Reading a nanobody interface on a *Ferrimonas* host attachment protein, one mutant at a time

The target is the host attachment protein from Ferrimonas: MPDTWVLVADSCHARFFTNEQASGPIVEQYALTNPSGRLHRGDIVSDRQGHNRKGDMGHEAKAQQEGISRFASSVCETLEQARNEGELGKLYVVAPPQFLGELRKHQSTPLQKHVAQELGKNLATSDVDTIRDALPNRL
The starting nanobody, numbered sequentially along the chain: QVQLVESGGGLVQAGGSLRLSCAASGITFDNLILAWYRQDPGKQRALVARIIGNIAKKYDDSVKGRFTISRDNAKNTVHLQMNSLKPEDTAVYYCNAYDPIIKEDYWGQGTQVTVSS

This is the structural model for those sequences.
């Protein structure tokens, strides 16, 4: 039987865990980091003397959203490859509600069928014990 | 600047074993999807084995049970253990690393594996 997977992610980080024994621990196996997740608003706009243009503010927000969408796509591509290779069992997804929405946009129907539960929490930088405690006792 | 270098190829008798290694410089394997491909003369490269993290492994049906892909992130290497070799396994083998964030592939220059009867 393929292992149960747990994806713990936000717009900046995605951490992939496996669980062999339903009541047992999870083990981190893989991670992705969004390069766009480190951009700060000031890093994109250089108009220092108060010359703010409406388009510049819109460009920053749009660029950030596009980076988040691309990141969600890369995360789902990783899950799809595991599914196609027969390595993906049940999938638990832990992410903030906004990023859960982004992930759903990039999930195929067969991949969505693997999702056993979603938790609307940001635990992407939490230690493994905190993550495990937030999940059902049996996975 | 990025360089993947394969090693461990050569001539081996049928039934023998080889261990291919691929070392990277200029890039870190940690978050890359790693693979081995083979190329026969006049043919396109074909997937032999792929690994995602330490757990999601795919093998071509012809090598399943005989070959094992593994990675060592600390040494920045990926390996292909090739057991019970057959003349049909004769090919040039290439190391591949794929970055799913920027959607780019990196390739080695290949190492020859020749299996004699």
């Amino acid at each position: 039987m393929p292992d149960t997977w747990v994806l713990v992610a936000d717009s900046c980080h995605a951490r992939f865990f496996t669980n062999e024994q339903a009541s047992g621990p999870i083990v981190e196996q893989y991670a992705l980091t969004n390069p766009s997740g480190r951009l700060h608003r000031g890093d994109i706009v250089s108009d220092r003397q108060g010359h703010n243009r409406k388009g510049d503010m819109g460009h920053e927000a749009k660029a950030q959203q596009e980076g988040i969408s691309r990141f969600a796509s890369s995360v789902c591509e990783t899950l799809e490859q595991a599914r196609n290779e027969g390595e993906l069992g049940k999938l638990y997804v832990v992410a903030p509600p906004q990023f859960l929405g982004e992930l759903r946009k990039h999930q195929s129907t067969p991949l969505q069928k693997h999702v056993a539960q979603e938790l609307g929490k940001n635990l992407a930088t939490s230690d493994v014990d905190t993550i495990r405690d937030a999940l059902p006792n049996r996975l | 600047q990025v360089q993947l270098v394969e090693s461990g190829g050569g001539l081996v008798q049928a039934g023998g074993s080889l261990r291919l290694s691929c070392a990277a410089s200029g890039i870190t394997f940690d978050n890359l999807i790693l693979a081995w491909y083979r190329q026969d003369p006049g043919k396109q490269r074909a997937l032999v084995a792929r690994i995602i993290g330490n757990i999601a492994k795919k093998y071509d049906d012809s090598v399943k049970g005989r070959f094992t892909i593994s990675r060592d992130n600390a040494k920045n290497t990926v390996h292909l253990q090739m057991n019970s070799l057959k003349p049909e396994d004769t090919a040039v083998y290439y190391c591949n690393a794929y970055d799913p964030i920027i959607k780019e592939d990196y390739w080695g220059q290949g190492t020859q594996v020749t299996v004699s009867s």
Every structure here is a computer model, and every verdict on binding is a prediction drawn from scoring the modelled interface, not a measurement.

What happens when three interface positions change at once, N31D in CDR1, A56V in CDR2 and I101V in CDR3? Predicted affinity increases by a large margin, so N31D/A56V/I101V becomes the parent. At position 31 the backbone hydrogen bond to target Y30 survives, and D31 also packs against L32. A56 touches W5 and E87, while V56 reaches W5, A82 and E85. V101 keeps the contacts of I101 with L32 and F71. The larger side chain at 56 probably covers more of the target's surface, but the three mutations arrive together, so none can claim the gain.

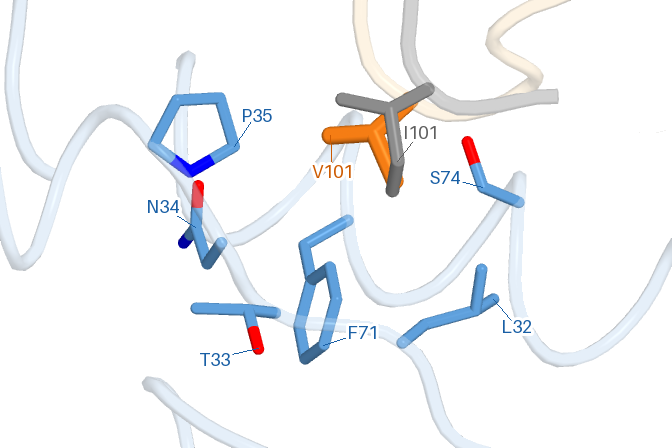
I101V in close-up, with the old side chain in gray, the new one in orange and target residues including L32, P35 and F71 in blue. In every panel, a dashed line is a polar contact in that particular model; the discussion ignores those that don't recur across predictions.

Does it matter which positive charge sits at CDR3 position 103? K103 forms a salt bridge with target E77, and K103R keeps the charge but changes the head group. The mutation is expected to help, and R103 is carried forward. The arginine gives up the salt bridge and instead hydrogen-bonds to the backbone of R70 and to S74. It does sit near the like charge of R70, a possible cost. The likely advantage is that arginine's broader head group can make several hydrogen bonds at once.

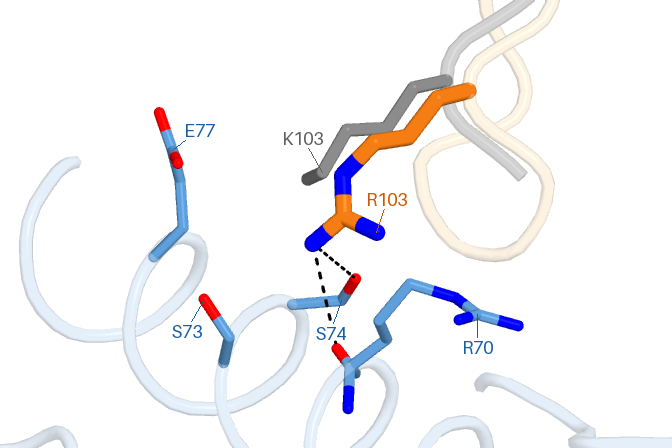
K103R in close-up, with target residues R70, S73, S74 and E77.

Can CDR1 and the neighboring CDR2 turn take D30E/D31N/G53K together? This mutant is predicted to be strongly harmful, and the parent stays. In the parent, D30 and G53 only graze the target, near Y30 and Q29, while D31 supplies the backbone hydrogen bond to Y30. The model finds no trustworthy placement for the mutant, so its new contacts can't be read. A long, charged lysine replacing a glycine beside the target may be hard to fit, but the three mutations can't be separated.

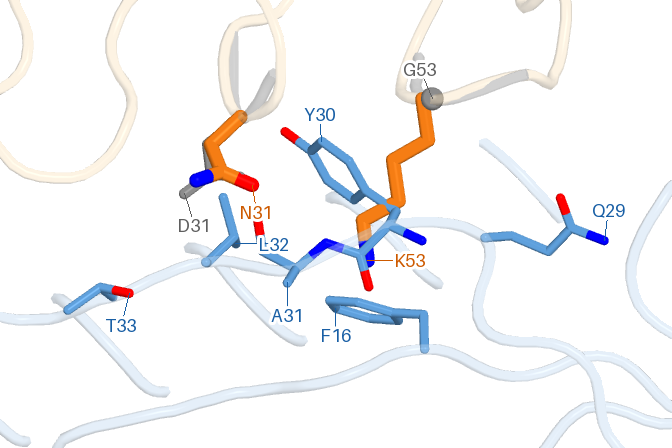
D31N and G53K laid onto the parent's pose, near target residues Q29, Y30 and L32.

What if two greasy residues with little to hold become charged, L32K in CDR1 and I102E in CDR3? Predicted affinity increases, and L32K/I102E becomes the parent. The contacts explain little of this. Position 32 lies at the edge of Y30 both before and after, and I102, which had no steady partner, becomes an E102 that just reaches P35 and R70. A negative charge near the positive R70 may be favorable, though the two mutations were not tested apart.

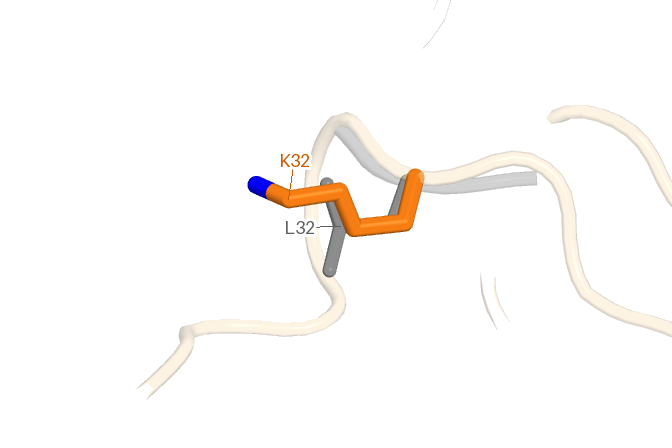
L32K in close-up, with no target residue near enough to be drawn.

Would a large aromatic ring serve CDR2 better than isoleucine? The mutant I52Y/D31G tries one, and also strips the side chain from position 31. It is predicted to destabilize the complex severely, so the parent is kept. There, I52 packs on target Y30 and Q81, and D31 holds its backbone bond to Y30. With no reliable pose for the mutant, the fate of those contacts is unknown. Tyrosine is bulkier than isoleucine and may not fit the same space, but D31G could equally be to blame.

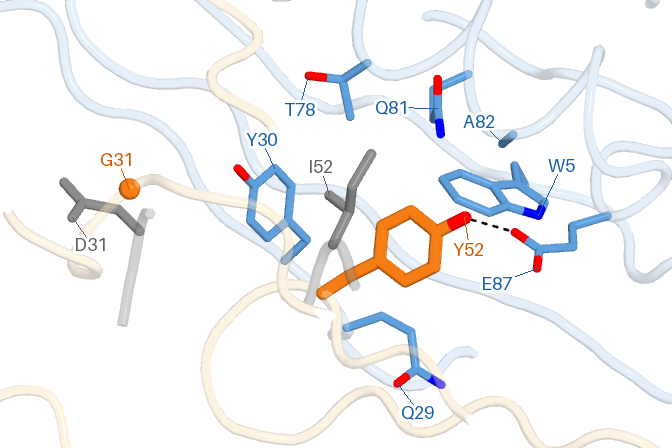
I52Y and D31G in close-up, with target residues including Y30, Q81 and A82.

How much freedom is there in the shape of the greasy residues? D31F/I55L/V56I puts an aromatic ring in CDR1 and reshapes two CDR2 side chains. The mutant is expected to hurt binding badly, and it is dropped. In the parent, I55 packs on W5 and Q29, while V56 touches W5, A82 and E85. The model can't place the altered interface with confidence. All three new side chains remain hydrophobic or become so, which suggests that greasiness alone is not enough, but the result doesn't say which mutation does the damage.

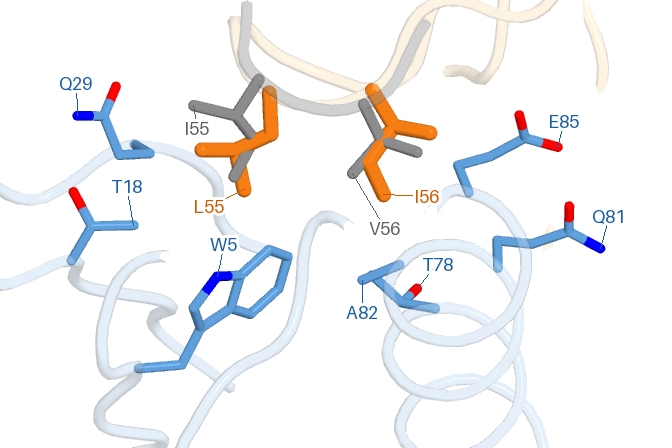
V56I and I55L in close-up, with target residues including W5, Q29, A82 and E85.

Can the positive charges of CDR2 be trimmed while CDR3 is stiffened? R50K/K58Q/V101P tests both ideas. Predicted affinity decreases sharply, and the parent stands. R50 hydrogen-bonds to target Q81, but K50 only brushes it. Q58 still packs on E85, yet without a positive charge it can't keep the salt bridge that K58 makes. P101 retains L32 and F71 and adds P35, but nearby P100 loses its backbone hydrogen bond to S74, and R103 trades its S74 bond for a salt bridge with E77. The lost polar contacts are a plausible cause, shared among three mutations.

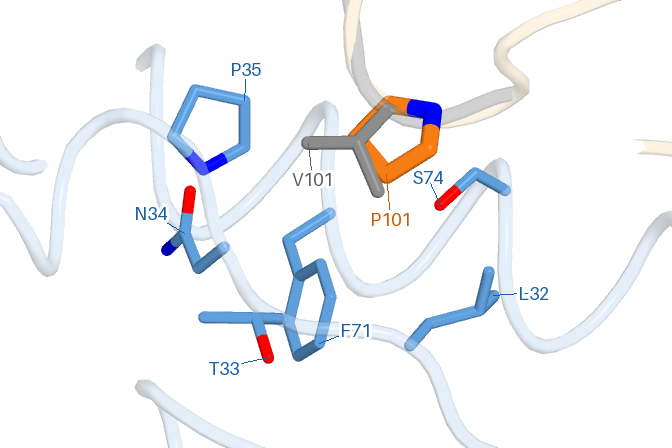
V101P in close-up, with target residues including L32, P35, F71 and S74.

Are two conservative swaps, I33L in CDR1 and R103K in CDR3, tolerated as a pair? The prediction is strongly unfavorable, and neither is carried forward. I33 merely skirts Y30 and Q81. R103 does much more: it hydrogen-bonds to the backbone of R70 and to S73 and S74, and lies against R70. The mutant's pose is too uncertain to show what replaces this. Lysine has fewer hydrogen-bonding groups than arginine, which may matter here, though I33L could also contribute.

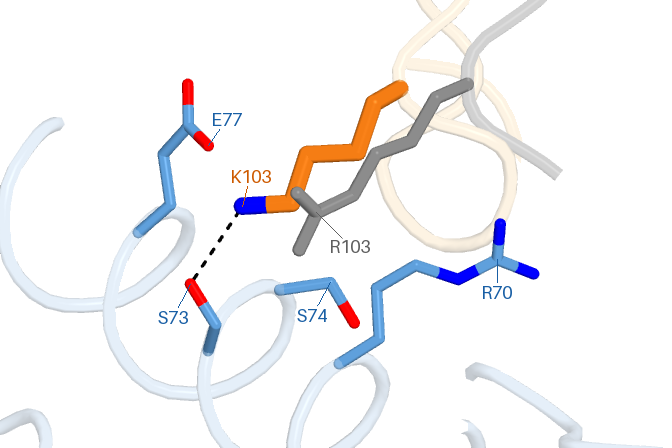
R103K in close-up, with target residues R70, S73, S74 and E77.

What does a lone negative charge do at CDR2 position 53? G53D answers without any companion mutation: it is predicted to be very harmful, and G53 remains. The glycine passes close to target Q29 and Y30 without gripping either. No dependable pose emerges for D53, so the contacts can't supply a mechanism. Probably the tight spot has little room for a side chain, though the added charge may also count against it.

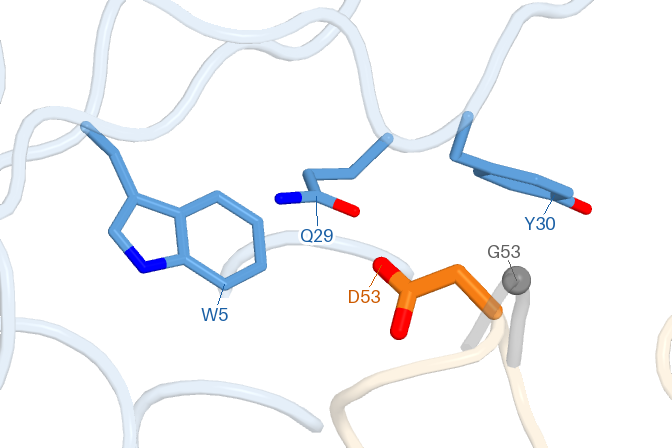
G53D laid onto the parent's pose, near target residues W5, Q29 and Y30.

Does CDR3 position 101 want a slightly larger greasy side chain? V101L is another single mutation, so its effect can be read directly. It is predicted to destabilize the complex by a large margin, and the parent is unchanged. V101 packs on both L32 and F71, whereas L101 keeps only F71. Close by, R103 loses its packing on R70 and its hydrogen bond to S74. Leucine is longer than valine and branches farther out, so it probably fits this spot less well and disturbs its neighbors.

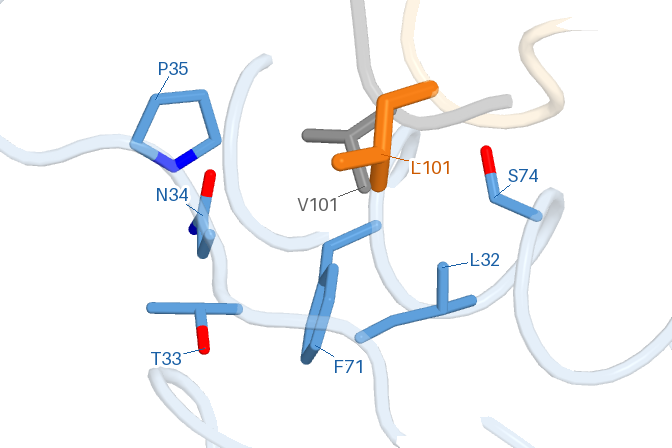
V101L in close-up, with target residues including L32, P35, F71 and S74.

Can an aromatic ring at position 53 and a more flexible residue at 100 improve the fit? The mutant is G53F/P100V. Predicted affinity decreases greatly, and the parent holds. On paper F53 gains, packing on target Q29 and Y30 where the glycine barely reached. V100 keeps the backbone hydrogen bond to S74 and packs there, but gives up P100's contact with L32. Extra touching at 53 evidently doesn't rescue the pair, and the contacts don't reveal which mutation costs more.

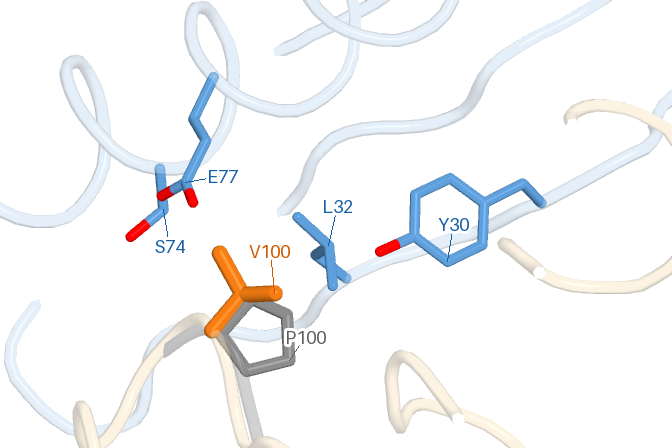
P100V in close-up, with target residues Y30, L32, S74 and E77.

What if position 101 returns to isoleucine while the arginine at 103 shrinks to serine? V101I/R103S is expected to hurt, by a clear but not extreme margin, so it is set aside. I101 still packs on L32 and F71. S103, by contrast, has no steady contact, so the hydrogen bonds to R70's backbone, S73 and S74 are gone. P100 also lets go of L32. The short, uncharged serine probably can't reach what arginine reaches, though the pairing leaves some doubt about V101I.

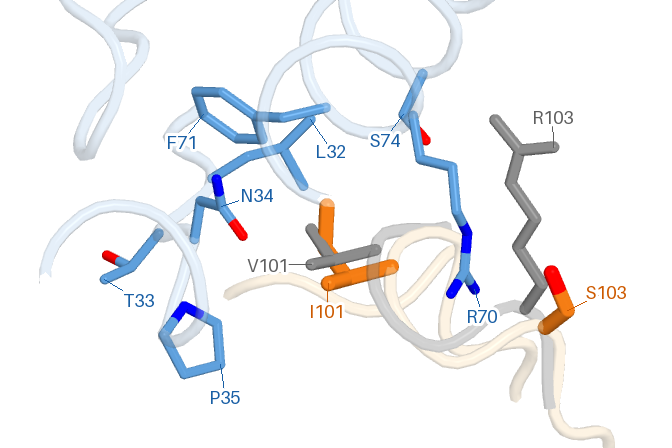
V101I and R103S in close-up, with target residues including L32, R70, F71 and S74.

Does lysine at 103 do better with a different CDR2 partner, K57P? The mutant K57P/R103K is predicted to be strongly harmful, and the parent survives. K103 recovers a salt bridge with E77 but loses the arginine's bonds to R70's backbone, S73 and S74. R50 gains a salt bridge with E85, yet I52 loses Q81 and V56 loses W5 and A82. Two new salt bridges do not offset the rest in the prediction. Proline's rigidity may have shifted CDR2, but that can't be separated from the change at 103.

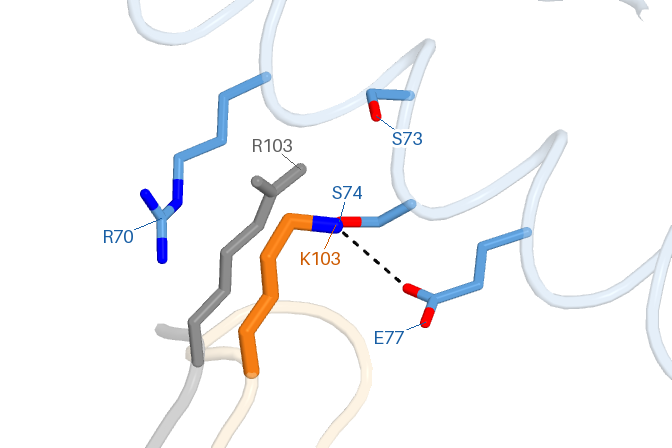
R103K in close-up, with target residues R70, S73, S74 and E77.

Could polar side chains replace greasy ones at two packing positions? I55T/V101Q tries it in CDR2 and CDR3. Predicted affinity falls steeply, and both hydrophobic residues stay. I55 sits on W5 and Q29, and V101 sits on L32 and F71, so both positions face greasy target surface. No confident arrangement is found for the mutant. Polar groups are poor company for such residues, a likely reason, with the blame unassigned between the two.

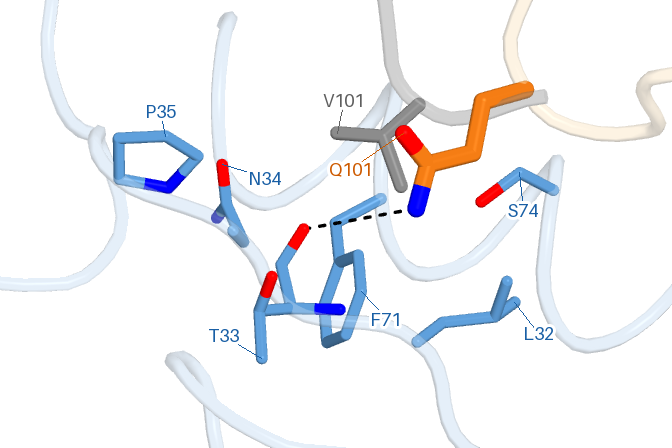
V101Q in close-up, with target residues including L32, P35, F71 and S74.

What follows when R50 loses its charge and I55 is trimmed, as in R50T/I55V? The complex is predicted to be heavily destabilized, so the parent remains. R50 provides a hydrogen bond to Q81, and I55 packs on W5 and Q29. The model offers no firm pose for the replacements. Threonine is shorter and uncharged, so it may fail to do arginine's job, but this mutant alone can't rule out I55V as the cause.

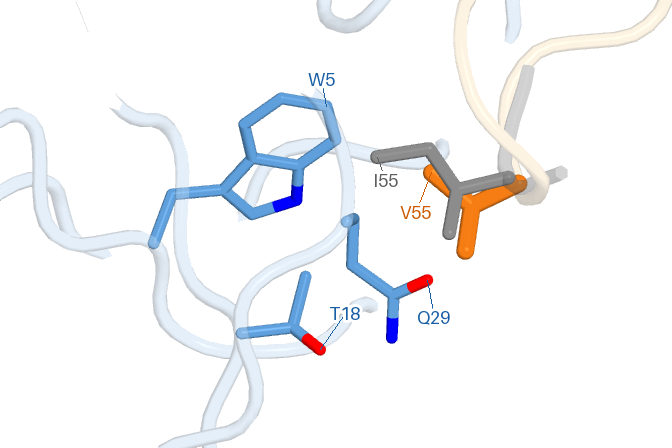
I55V in close-up, as part of the mutant with R50T, with target residues W5, T18 and Q29.

And I55V by itself? It is predicted to be harmless, leaving affinity essentially unchanged, and the parent keeps I55. V55 packs on the same W5 and Q29. Valine is only slightly smaller and just as greasy, which fits the flat result. It also casts light on the previous mutant: since I55V is neutral alone, R50T probably carries most of that loss, unless the two interact.

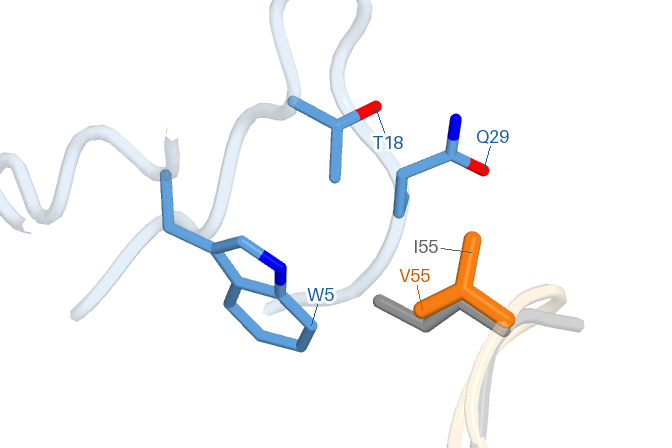
I55V alone in close-up, with target residues W5, T18 and Q29.

Can a longer polar residue in CDR1 and an aromatic one in CDR3 add grip? In D31Q/E102Y, the prediction is a large loss of affinity, and the parent stays. Oddly, Q31 looks busier than D31: it keeps the backbone bond to Y30, packs on L32 and adds hydrogen bonds to T33. Elsewhere, though, I55 loses W5, V56 loses E85, and K58 loses its salt bridge with E85. Y102 just touches R70, without E102's negative charge. The contacts give no clean explanation, and the mutations remain entangled.

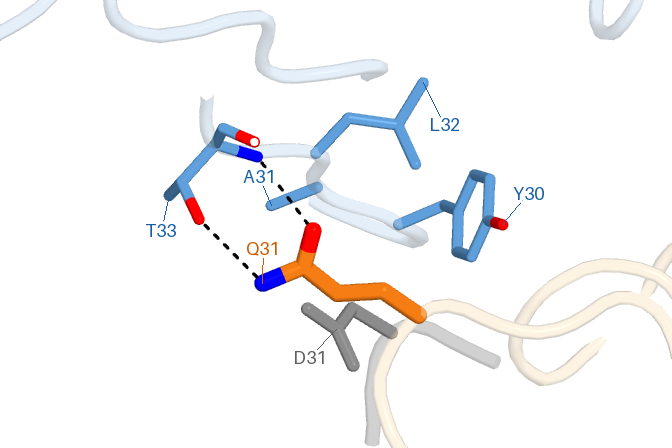
D31Q in close-up, with target residues Y30, A31, L32 and T33.

The best design overall is therefore the parent that came out of L32K/I102E, predicted to bind far better than the starting nanobody: QVQLVESGGGLVQAGGSLRLSCAASGITFDDKILAWYRQDPGKQRALVARIIGNIVKKYDDSVKGRFTISRDNAKNTVHLQMNSLKPEDTAVYYCNAYDPVEREDYWGQGTQVTVSS

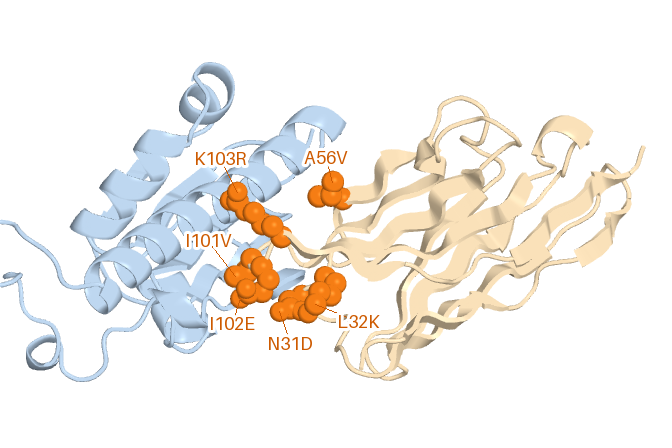
The whole final complex, with the target in pale blue, the binder in pale orange and the side chains that differ from the start as orange spheres.

What does this target want from a binder? The predictions favor a compact, branched, greasy residue at 101, against L32 and F71. Valine serves best in the parent, leucine alone is strongly disfavored, and proline and glutamine appear only in losing combinations. At 55, facing W5 and Q29, isoleucine and valine are interchangeable. At 56, valine belongs to a winning combination, but its own share is unproven.

Position 103 favors arginine, which reaches R70's backbone and the serines at 73 and 74. Lysine is weaker in the one direct comparison, and serine loses the contacts. In CDR2, keeping R50 near Q81 and the positive K58 against E85 looks prudent, though the evidence comes from combined mutations. Position 53 is best left as glycine: aspartate alone is very harmful, and lysine and phenylalanine fare badly in company.

Position 31 calls for caution. Aspartate sits in the best design, and every replacement tried there afterward loses, but always alongside other mutations. The broader warning is to avoid judging by contact count: several mutants gain contacts and are still predicted to bind far worse.